# Designing a nanobody against an archaeal HNH endonuclease

The target is an HNH endonuclease from Archaea, or possibly one domain of it: MSISLKQLEKAIKKSYCRESCHYKFLWDDKSLPDSAGHCRVVSLIVNDYFGGDILYSNVKGNPKWDHYWNRLDNGKEVDFTMDQFPKNVKFVKFKIISRKDVLSSKRTQKGYRILKKRLFKIL

The starting binder is a nanobody, numbered sequentially along its chain: QVQLQESGGGLVQAGGSLRLSCKASGIIIELYEITWYRQAPGKERELVALISPNYPDYTVDSVKGRFTISRDNVQNTVYLEMNNLKPEDTAVYYCNAEDDETDEDYWGQGTQVTVSS

Predicted complex (target, then binder):
Amino acid sequence: MSISLKQLEKAIKKSYCRESCHYKFLWDDKSLPDSAGHCRVVSLIVNDYFGGDILYSNVKGNPKWDHYWNRLDNGKEVDFTMDQFPKNVKFVKFKIISRKDVLSSKRTQKGYRILKKRLFKIL
Amino acid sequence: QVQLQESGGGLVQAGGSLRLSCKASGIIIELYEITWYRQAPGKERELVALISPNYPDYTVDSVKGRFTISRDNVQNTVYLEMNNLKPEDTAVYYCNAEDDETDEDYWGQGTQVTVSS
Repeated sequence: MSISLKQLEKAIKKSYCRESCHYKFLWDDKSLPDSAGHCRVVSLIVNDYFGGDILYSNVKGNPKWDHYWNRLDNGKEVDFTMDQFPKNVKFVKFKIISRKDVLSSKRTQKGYRILKKRLFKIL
Repeated sequence: QVQLQESGGGLVQAGGSLRLSCKASGIIIELYEITWYRQAPGKERELVALISPNYPDYTVDSVKGRFTISRDNVQNTVYLEMNNLKPEDTAVYYCNAEDDETDEDYWGQGTQVTVSS
């Protein structure tokens, strides 16, 4: 299936819900974008369509505040959930993380299944 | 059996302070995501603050600098210290405990906070 990154991002934005959010309290904060709490699940979906690496980091000085995004085989970084962070955010050096490790959490497995199902209905 | 009991609510003048407690039994509170929500009459429940083993302590913008969340692991209790209270803080305050592995959550019965002008 040939889909552009822009088309995928638009479809993902229409698919967010509370049940796909990793931290439900982030969804319940109306000042945050719908993407907040979705970085794990979105990284898996981008990897499904475009391959490449899943990248992992945390906010500098805040080791509990982690982030997941993608790097495609051509070296392009893709981050559809960056808007959840303040504009001046800084991250420590990223690591490459496997799909298995991202999916090791039942919360991530559930959110991934839910968002994929909703995405399929849109695409 | 898991139980959460909120306490520390009451009537207070604007500018005053209260400390809410969420005491847990049946769980080790340190291992849970503990969230304070509040609900005013006729309004939807809204997030106030959280403390978690897996996410930074957080307070929403409307209470930032006035409310502080903390945990006492020995007493198995989470606190919400509320300072410089305003009439818009009037609500029933609930604590919620969620296990990030099982996605099960527990709610307290709530404690009323009323701030008079």

All structures and binding effects here are model predictions, and none has been measured in an experiment.

## The CDR2 and CDR3 loops

Suppose the binder, our first working design, receives proline in place of Ser52, glutamate in place of Asp100 and glycine in place of Asp103. Would predicted binding get an upgrade? No, a downgrade, and the mutant cannot be placed reliably on the target.

In CDR2, Ser52 makes a backbone hydrogen bond to the target's Lys64. In CDR3, Asp100 only grazes the target's Arg107, while Asp103 forms salt bridges with its Lys24, Arg107 and Lys110. Glycine gives up that charge pairing, which may matter in this pose, though any of the changes could be responsible.

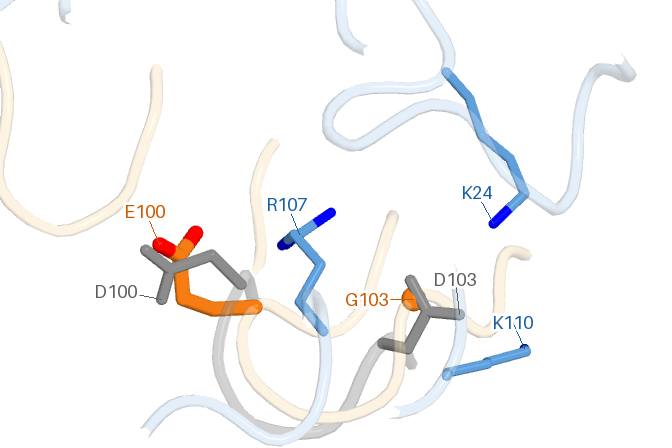
Binder changes Asp103 to glycine and Asp100 to glutamate near the target's Lys24, Arg107 and Lys110, with old side chains gray, new ones orange and target residues blue. Each close-up shows one of several predicted models, with close polar atoms joined by dashes; the description keeps to bonds found in a majority of the models.

With valine in place of Pro53 and leucines in place of Pro56 and Tyr58, is the binder predicted to bind better or worse? Worse, with no dependable pose.

Pro53 hardly meets the target, but Pro56 rests against its Asn62, Lys64 and Trp65, and Tyr58 lies against and hydrogen-bonds to its Asp29. Leucine cannot supply that bond, and removing both prolines may loosen CDR2.

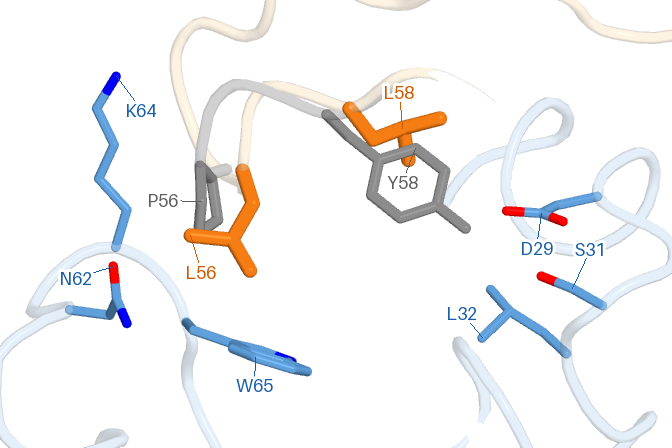
Leucines replacing binder Pro56 and Tyr58, near the target's Asp29, Asn62, Lys64 and Trp65.

Is a mutant with asparagine in place of Ser52, leucine in place of Pro56 and tyrosine in place of Asp100 a predicted upgrade or downgrade? A downgrade, and its position on the target is uncertain.

Ser52 and Pro56 both meet the target's Lys64, whereas Asp100 contributes little contact. Larger side chains might disturb the fit of CDR2, but the changes cannot be judged separately.

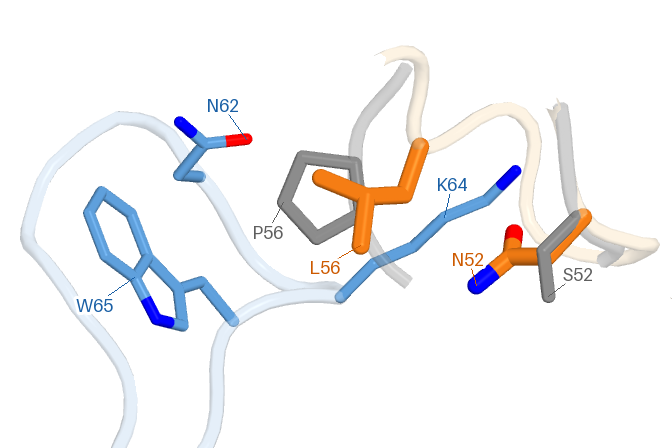
Binder changes Pro56 to leucine and Ser52 to asparagine, laid onto the earlier pose near the target's Asn62, Lys64 and Trp65.

## Around the target's Phe25 and Trp65

Would phenylalanine in place of Leu50, alanine in place of Tyr55 and aspartate in place of Tyr58 be expected to raise or lower binding? Lower it, most likely, and no clear pose emerges.

Leu50 touches the target's Phe25, and Tyr55 nestles against its Tyr23, Phe25, Leu26 and Trp65. Alanine would leave much of this nonpolar patch uncovered, while Asp58 would bring a negative charge near the target's Asp29. Either could contribute.

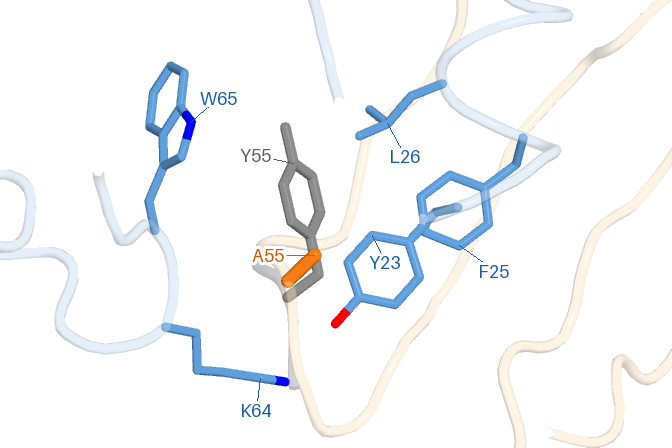
Alanine replacing binder Tyr55, beside the target's Tyr23, Phe25, Leu26 and Trp65.

Do methionine in place of Tyr55, glutamine in place of Pro56 and glutamate in place of Asp103 undermine the working design's predicted binding? Yes, they do, leaving the binding arrangement in doubt.

Glutamate preserves the charge that Asp103 offers the target's basic residues. The CDR2 changes are more drastic, trading the rigid rings that lie against the target's Trp65 for flexible chains, which may fit less snugly.

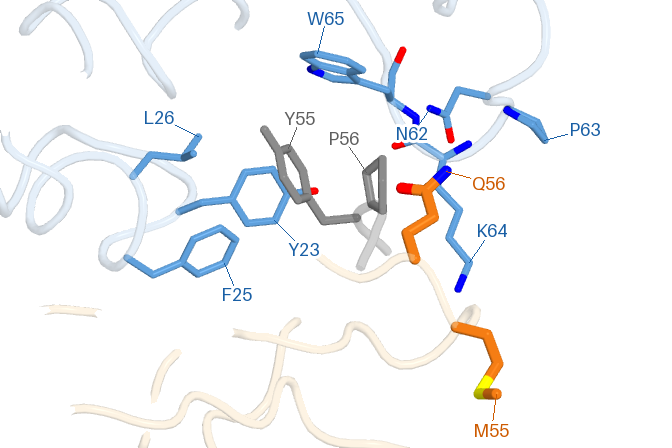
Methionine and glutamine replacing binder Tyr55 and Pro56, laid onto the earlier pose near the target's Tyr23, Phe25, Lys64 and Trp65.

What is the predicted consequence of tryptophan in place of Tyr55? Reduced binding, without a trustworthy pose.

This single change can be read directly. Tryptophan is aromatic too, so aromatic character alone is not enough. Its larger ring system may not suit the space that tyrosine occupies among the target's Tyr23, Phe25, Leu26 and Trp65.

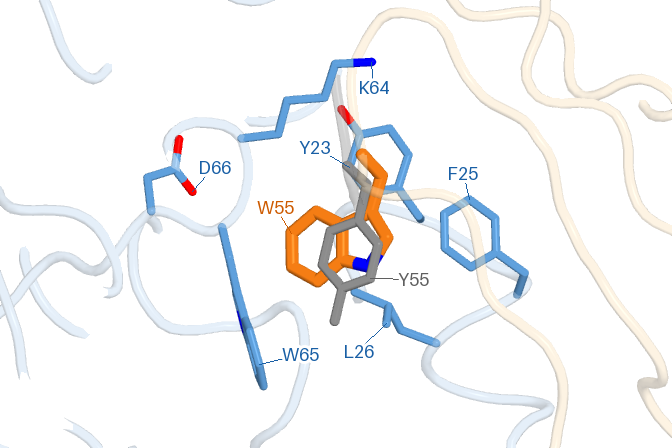
Tryptophan replacing binder Tyr55, beside the target's Tyr23, Phe25, Leu26 and Trp65.

Suppose we put proline in place of Ser52, aspartate in place of Glu98 and glutamate in place of Asp100. Would that be a predicted upgrade? No, a downgrade, and the mutant finds no convincing placement.

Glu98 forms salt bridges with the target's Lys24 and Arg107, Asp100 skims Arg107, and Ser52 bonds to Lys64. The CDR3 changes keep their charges and alter only their reach. The contacts do not reveal which change is costly.

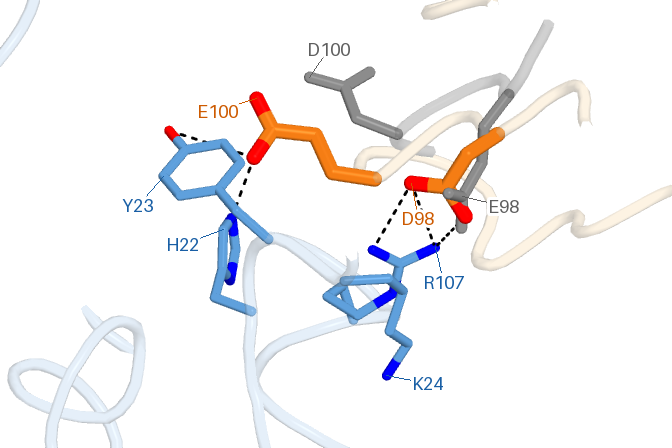
Binder changes Asp100 to glutamate and Glu98 to aspartate, near the target's His22, Tyr23, Lys24 and Arg107.

Does valine in place of Tyr55 leave predicted binding better or worse? Worse, and again the pose is unresolved.

Valine is hydrophobic but short and branched, and probably cannot span the target's patch from Tyr23 to Trp65. Since smaller and larger replacements each fare worse on their own, tyrosine's particular shape seems to matter.

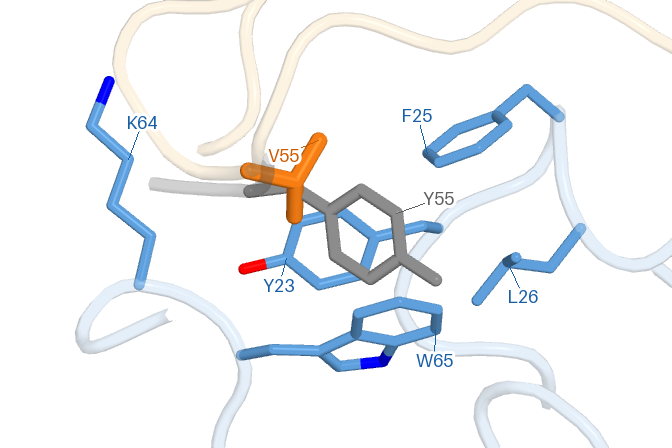
Valine replacing binder Tyr55, beside the target's Tyr23, Phe25, Leu26 and Trp65.

## Around the target's Lys64 and Lys106

For predicted binding, is a mutant with proline in place of Ser52, serine in place of Asp99 and lysine in place of Glu101 an upgrade or a downgrade? An upgrade, and it becomes the working design.

Pro52 keeps the backbone hydrogen bond to the target's Lys64 and adds nonpolar contact with its Tyr23 and Phe25. Asp99 only brushed the target's Arg107, and Ser99 makes no lasting contact. Lys101 hydrogen-bonds to the target's Ser104, where Glu101 merely grazed Lys106.

The pose also shifts. The binder's Tyr55 gains backbone hydrogen bonds with Lys64, and its Asp57 gains a salt bridge there, while framework residues Tyr37 and Glu44 let go of the target's Asp28 and Lys30. Pro52 has already appeared in losing mutants, so the gain appears to depend on the combination.

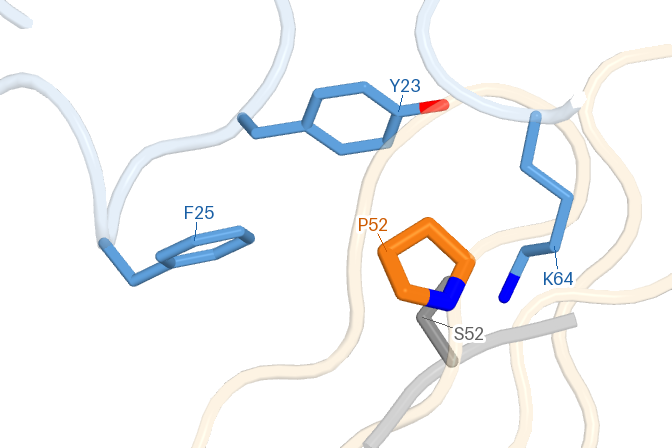
Proline replacing binder Ser52, beside the target's Tyr23, Phe25 and Lys64.

Relative to this working design, would glutamine in place of Leu50, aspartate in place of Tyr58 and leucine in place of Asp103 be expected to raise or lower binding? Lower it sharply, with no reliable pose remaining.

In the shifted arrangement, both Leu50 and Tyr58 lie against the target's Phe25, and Asp103 has only a glancing contact with its Lys106. The likelier cost is therefore surrounding a nonpolar ring with polar side chains.

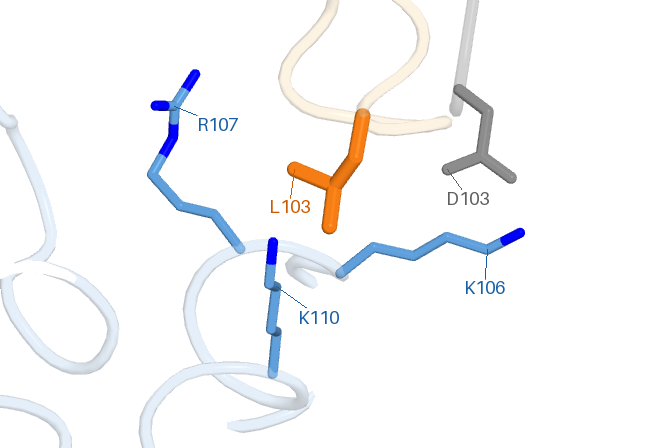
Leucine replacing binder Asp103, near the target's Lys106, Arg107 and Lys110.

Do phenylalanine in place of Leu50, leucine in place of Asp57 and alanine in place of Tyr58 undermine predicted binding? Yes, severely, and the model cannot settle on a pose.

Leucine cannot keep Asp57's salt bridge to the target's Lys64. The other changes add bulk at one contact with the target's Phe25 and remove it at another, so staying hydrophobic may be insufficient if the shape is altered.

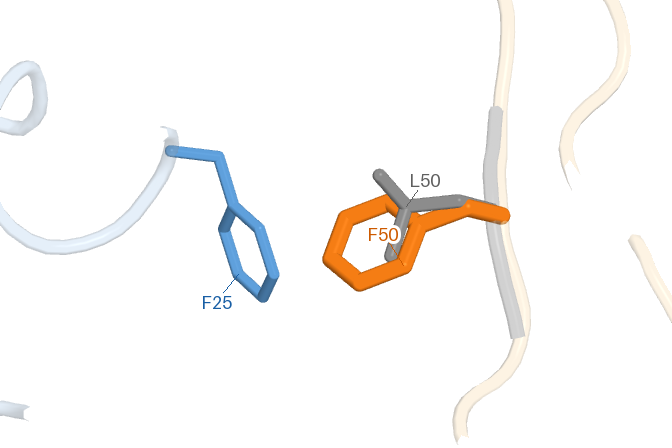
Phenylalanine replacing binder Leu50, laid onto the earlier pose beside the target's Phe25.

What happens to predicted binding with glycine in place of Pro52, glutamine in place of Tyr55 and tyrosine in place of Asp103? It is greatly reduced, and the placement becomes uncertain.

Pro52 and Tyr55 both cover the target's Tyr23 and Phe25 and make backbone hydrogen bonds with its Lys64. Flexible glycine and polar glutamine probably weaken that cluster. Asp103 has little contact to lose, though tyrosine's effect there is unknown.

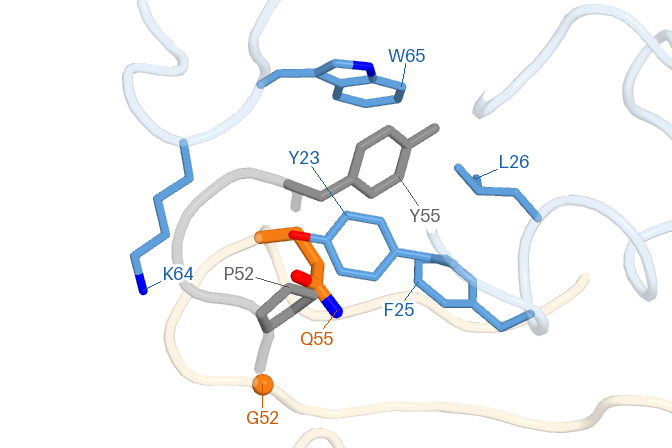
Glutamine and glycine replacing binder Tyr55 and Pro52, near the target's Tyr23, Phe25, Lys64 and Trp65.

## Around the target's Arg107 and Tyr23

Suppose we put arginine in place of Glu98. Would that be an upgrade for predicted binding? Yes, a large one, and this mutant is the new working design.

Glu98's salt bridge with the target's Arg107 gives way to Arg98 lying against that residue, despite their like charges. The binder's Asp100 leaves the target's Lys106 and Arg107 and hydrogen-bonds to its His22 and Ser105, while the binder's Pro53 settles against the target's Tyr23. Arginines can stack, and the rearrangement may help, but the contacts do not fully explain so large a gain.

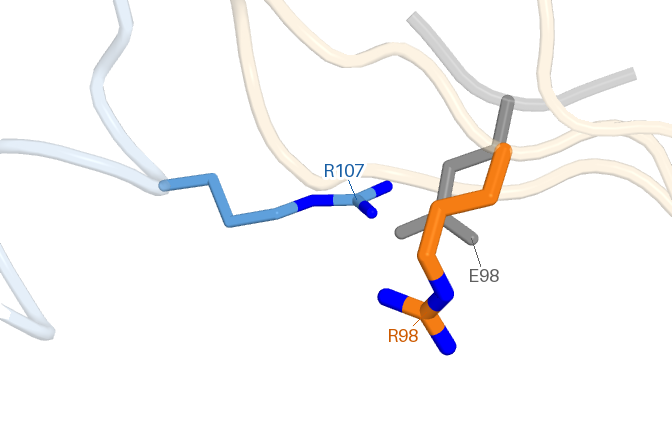
Arginine replacing binder Glu98, beside the target's Arg107.

Do tryptophan in place of Glu33, leucine in place of Asn54 and methionine in place of Pro56 leave predicted binding better or worse? Much worse, with no credible pose.

Glu33, in CDR1, touches the target's Tyr23 and forms a salt bridge with its Arg107. Asn54 makes a backbone hydrogen bond to Tyr23 and sits against the target's Asp66, and Pro56 meets its Trp65. Tryptophan removes a charge pair and leucine puts a greasy group near an acid, both plausible costs.

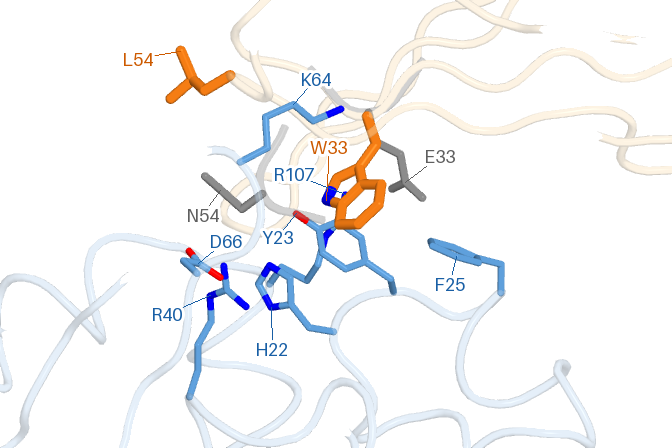
Leucine and tryptophan replacing binder Asn54 and Glu33, laid onto the earlier pose near the target's Tyr23, Asp66 and Arg107.

Is a mutant with glycine in place of Pro53, serine in place of Asn54 and glutamate in place of Asp100 a predicted upgrade or downgrade? An upgrade, and all its changes are carried forward.

Gly53 trades proline's packing against the target's Tyr23 for a backbone hydrogen bond. Ser54 keeps its own bond to Tyr23 and adds hydrogen bonds to the target's Arg40 and Asp66. The longer Glu100 drops the bond to the target's Ser105 but keeps His22, bonds to Tyr23 and forms a salt bridge with Arg107. Together these polar contacts seem to outweigh the loss of a Tyr55 bond to Lys64 and of Arg98's packing.

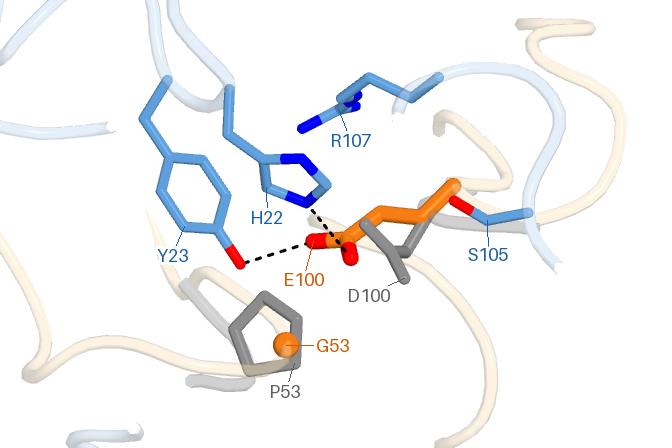
Glutamate and glycine replacing binder Asp100 and Pro53, near the target's His22, Tyr23, Ser105 and Arg107.

Would arginine in place of Gly53, glutamate in place of Arg98 and leucine in place of Asp103 be expected to raise or lower binding? Raise it, most likely, so this becomes the working design.

Arg53 loses glycine's hydrogen bond and only skims the target. Glu98 restores the salt bridge to the target's Arg107. Leu103 lies along the target's Lys106 and Arg107, where aspartate made scant contact, and the binder's Glu100 gains a backbone hydrogen bond with Lys106. No change is isolated, but the return of Glu98 suggests that the best residue there depends on its neighbours.

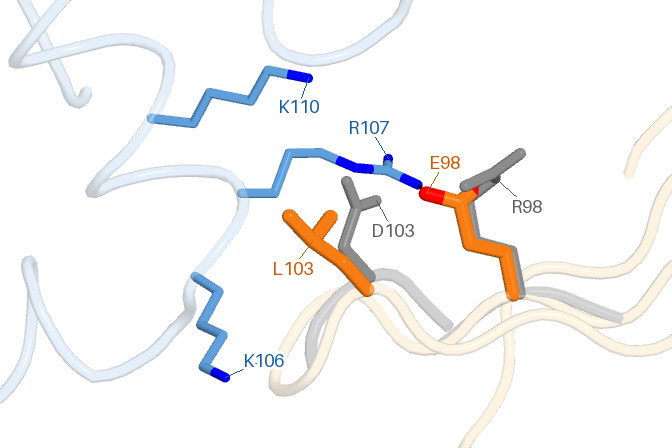
Leucine and glutamate replacing binder Asp103 and Arg98, near the target's Lys106, Arg107 and Lys110.

Does glutamine in place of Leu103 undermine predicted binding? No, it keeps pace, and the working design retains leucine.

Glutamine rests against the target's Lys106 and Arg107 just as leucine does. Those residues have long hydrocarbon stems, and covering them apparently does not require a strictly nonpolar partner.

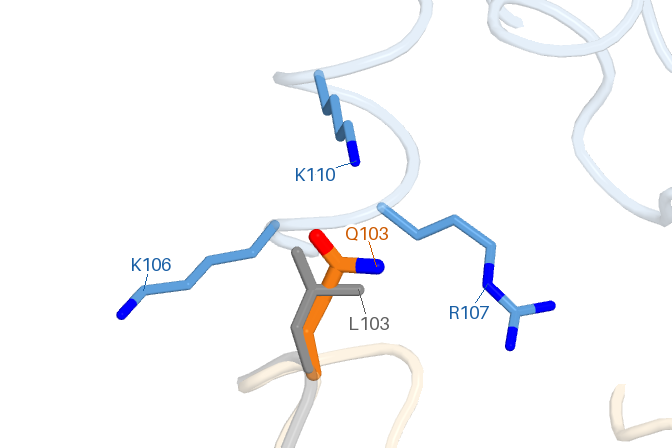
Glutamine replacing binder Leu103, near the target's Lys106, Arg107 and Lys110.

## The whole interface

The best design overall is the last working design: QVQLQESGGGLVQAGGSLRLSCKASGIIIELYEITWYRQAPGKERELVALIPRSYPDYTVDSVKGRFTISRDNVQNTVYLEMNNLKPEDTAVYYCNAESEKTLEDYWGQGTQVTVSS

It differs from the start at Pro52, Arg53, Ser54, Ser99, Glu100, Lys101 and Leu103. It is predicted to bind far better, and its interface is modelled with confidence.

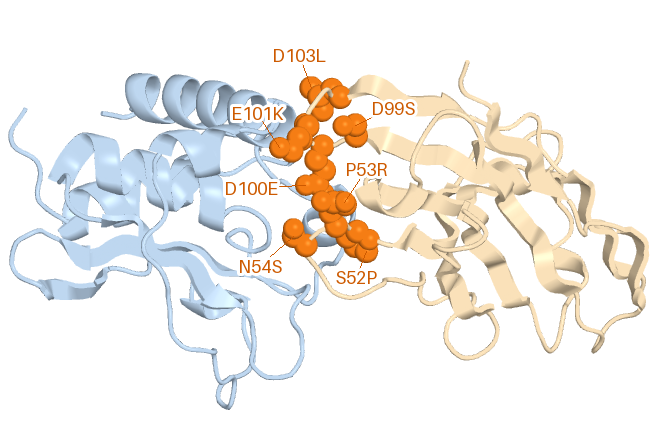
The final complex, with the target pale blue, the binder pale orange and side chains that differ from the start as orange spheres.

## What this target wants from a binder

The predictions favor a closely fitted CDR2 over the target's Tyr23, Phe25, Leu26 and Trp65. The binder's Tyr55 has the clearest support, with Leu50, Pro52, Pro56 and Tyr58 supplying nonpolar contact around it. At the edges, they favor a small hydrogen-bonding residue at binder position 54 for the target's Arg40 and Asp66, and an acid at 57 for its Lys64.

Around the target's Arg107, the favored design places glutamates at binder positions 33, 98 and 100, although arginine at 98 does well in an earlier setting. The backbone at 100 and 101 bonds to the target's Lys106, and either leucine or glutamine serves at 103.

The predictions argue against resizing Tyr55. More tentatively, because these changes come only in groups, they disfavor replacing Pro56, putting polar residues against the target's Phe25, and removing the binder's acids at 33 and 57.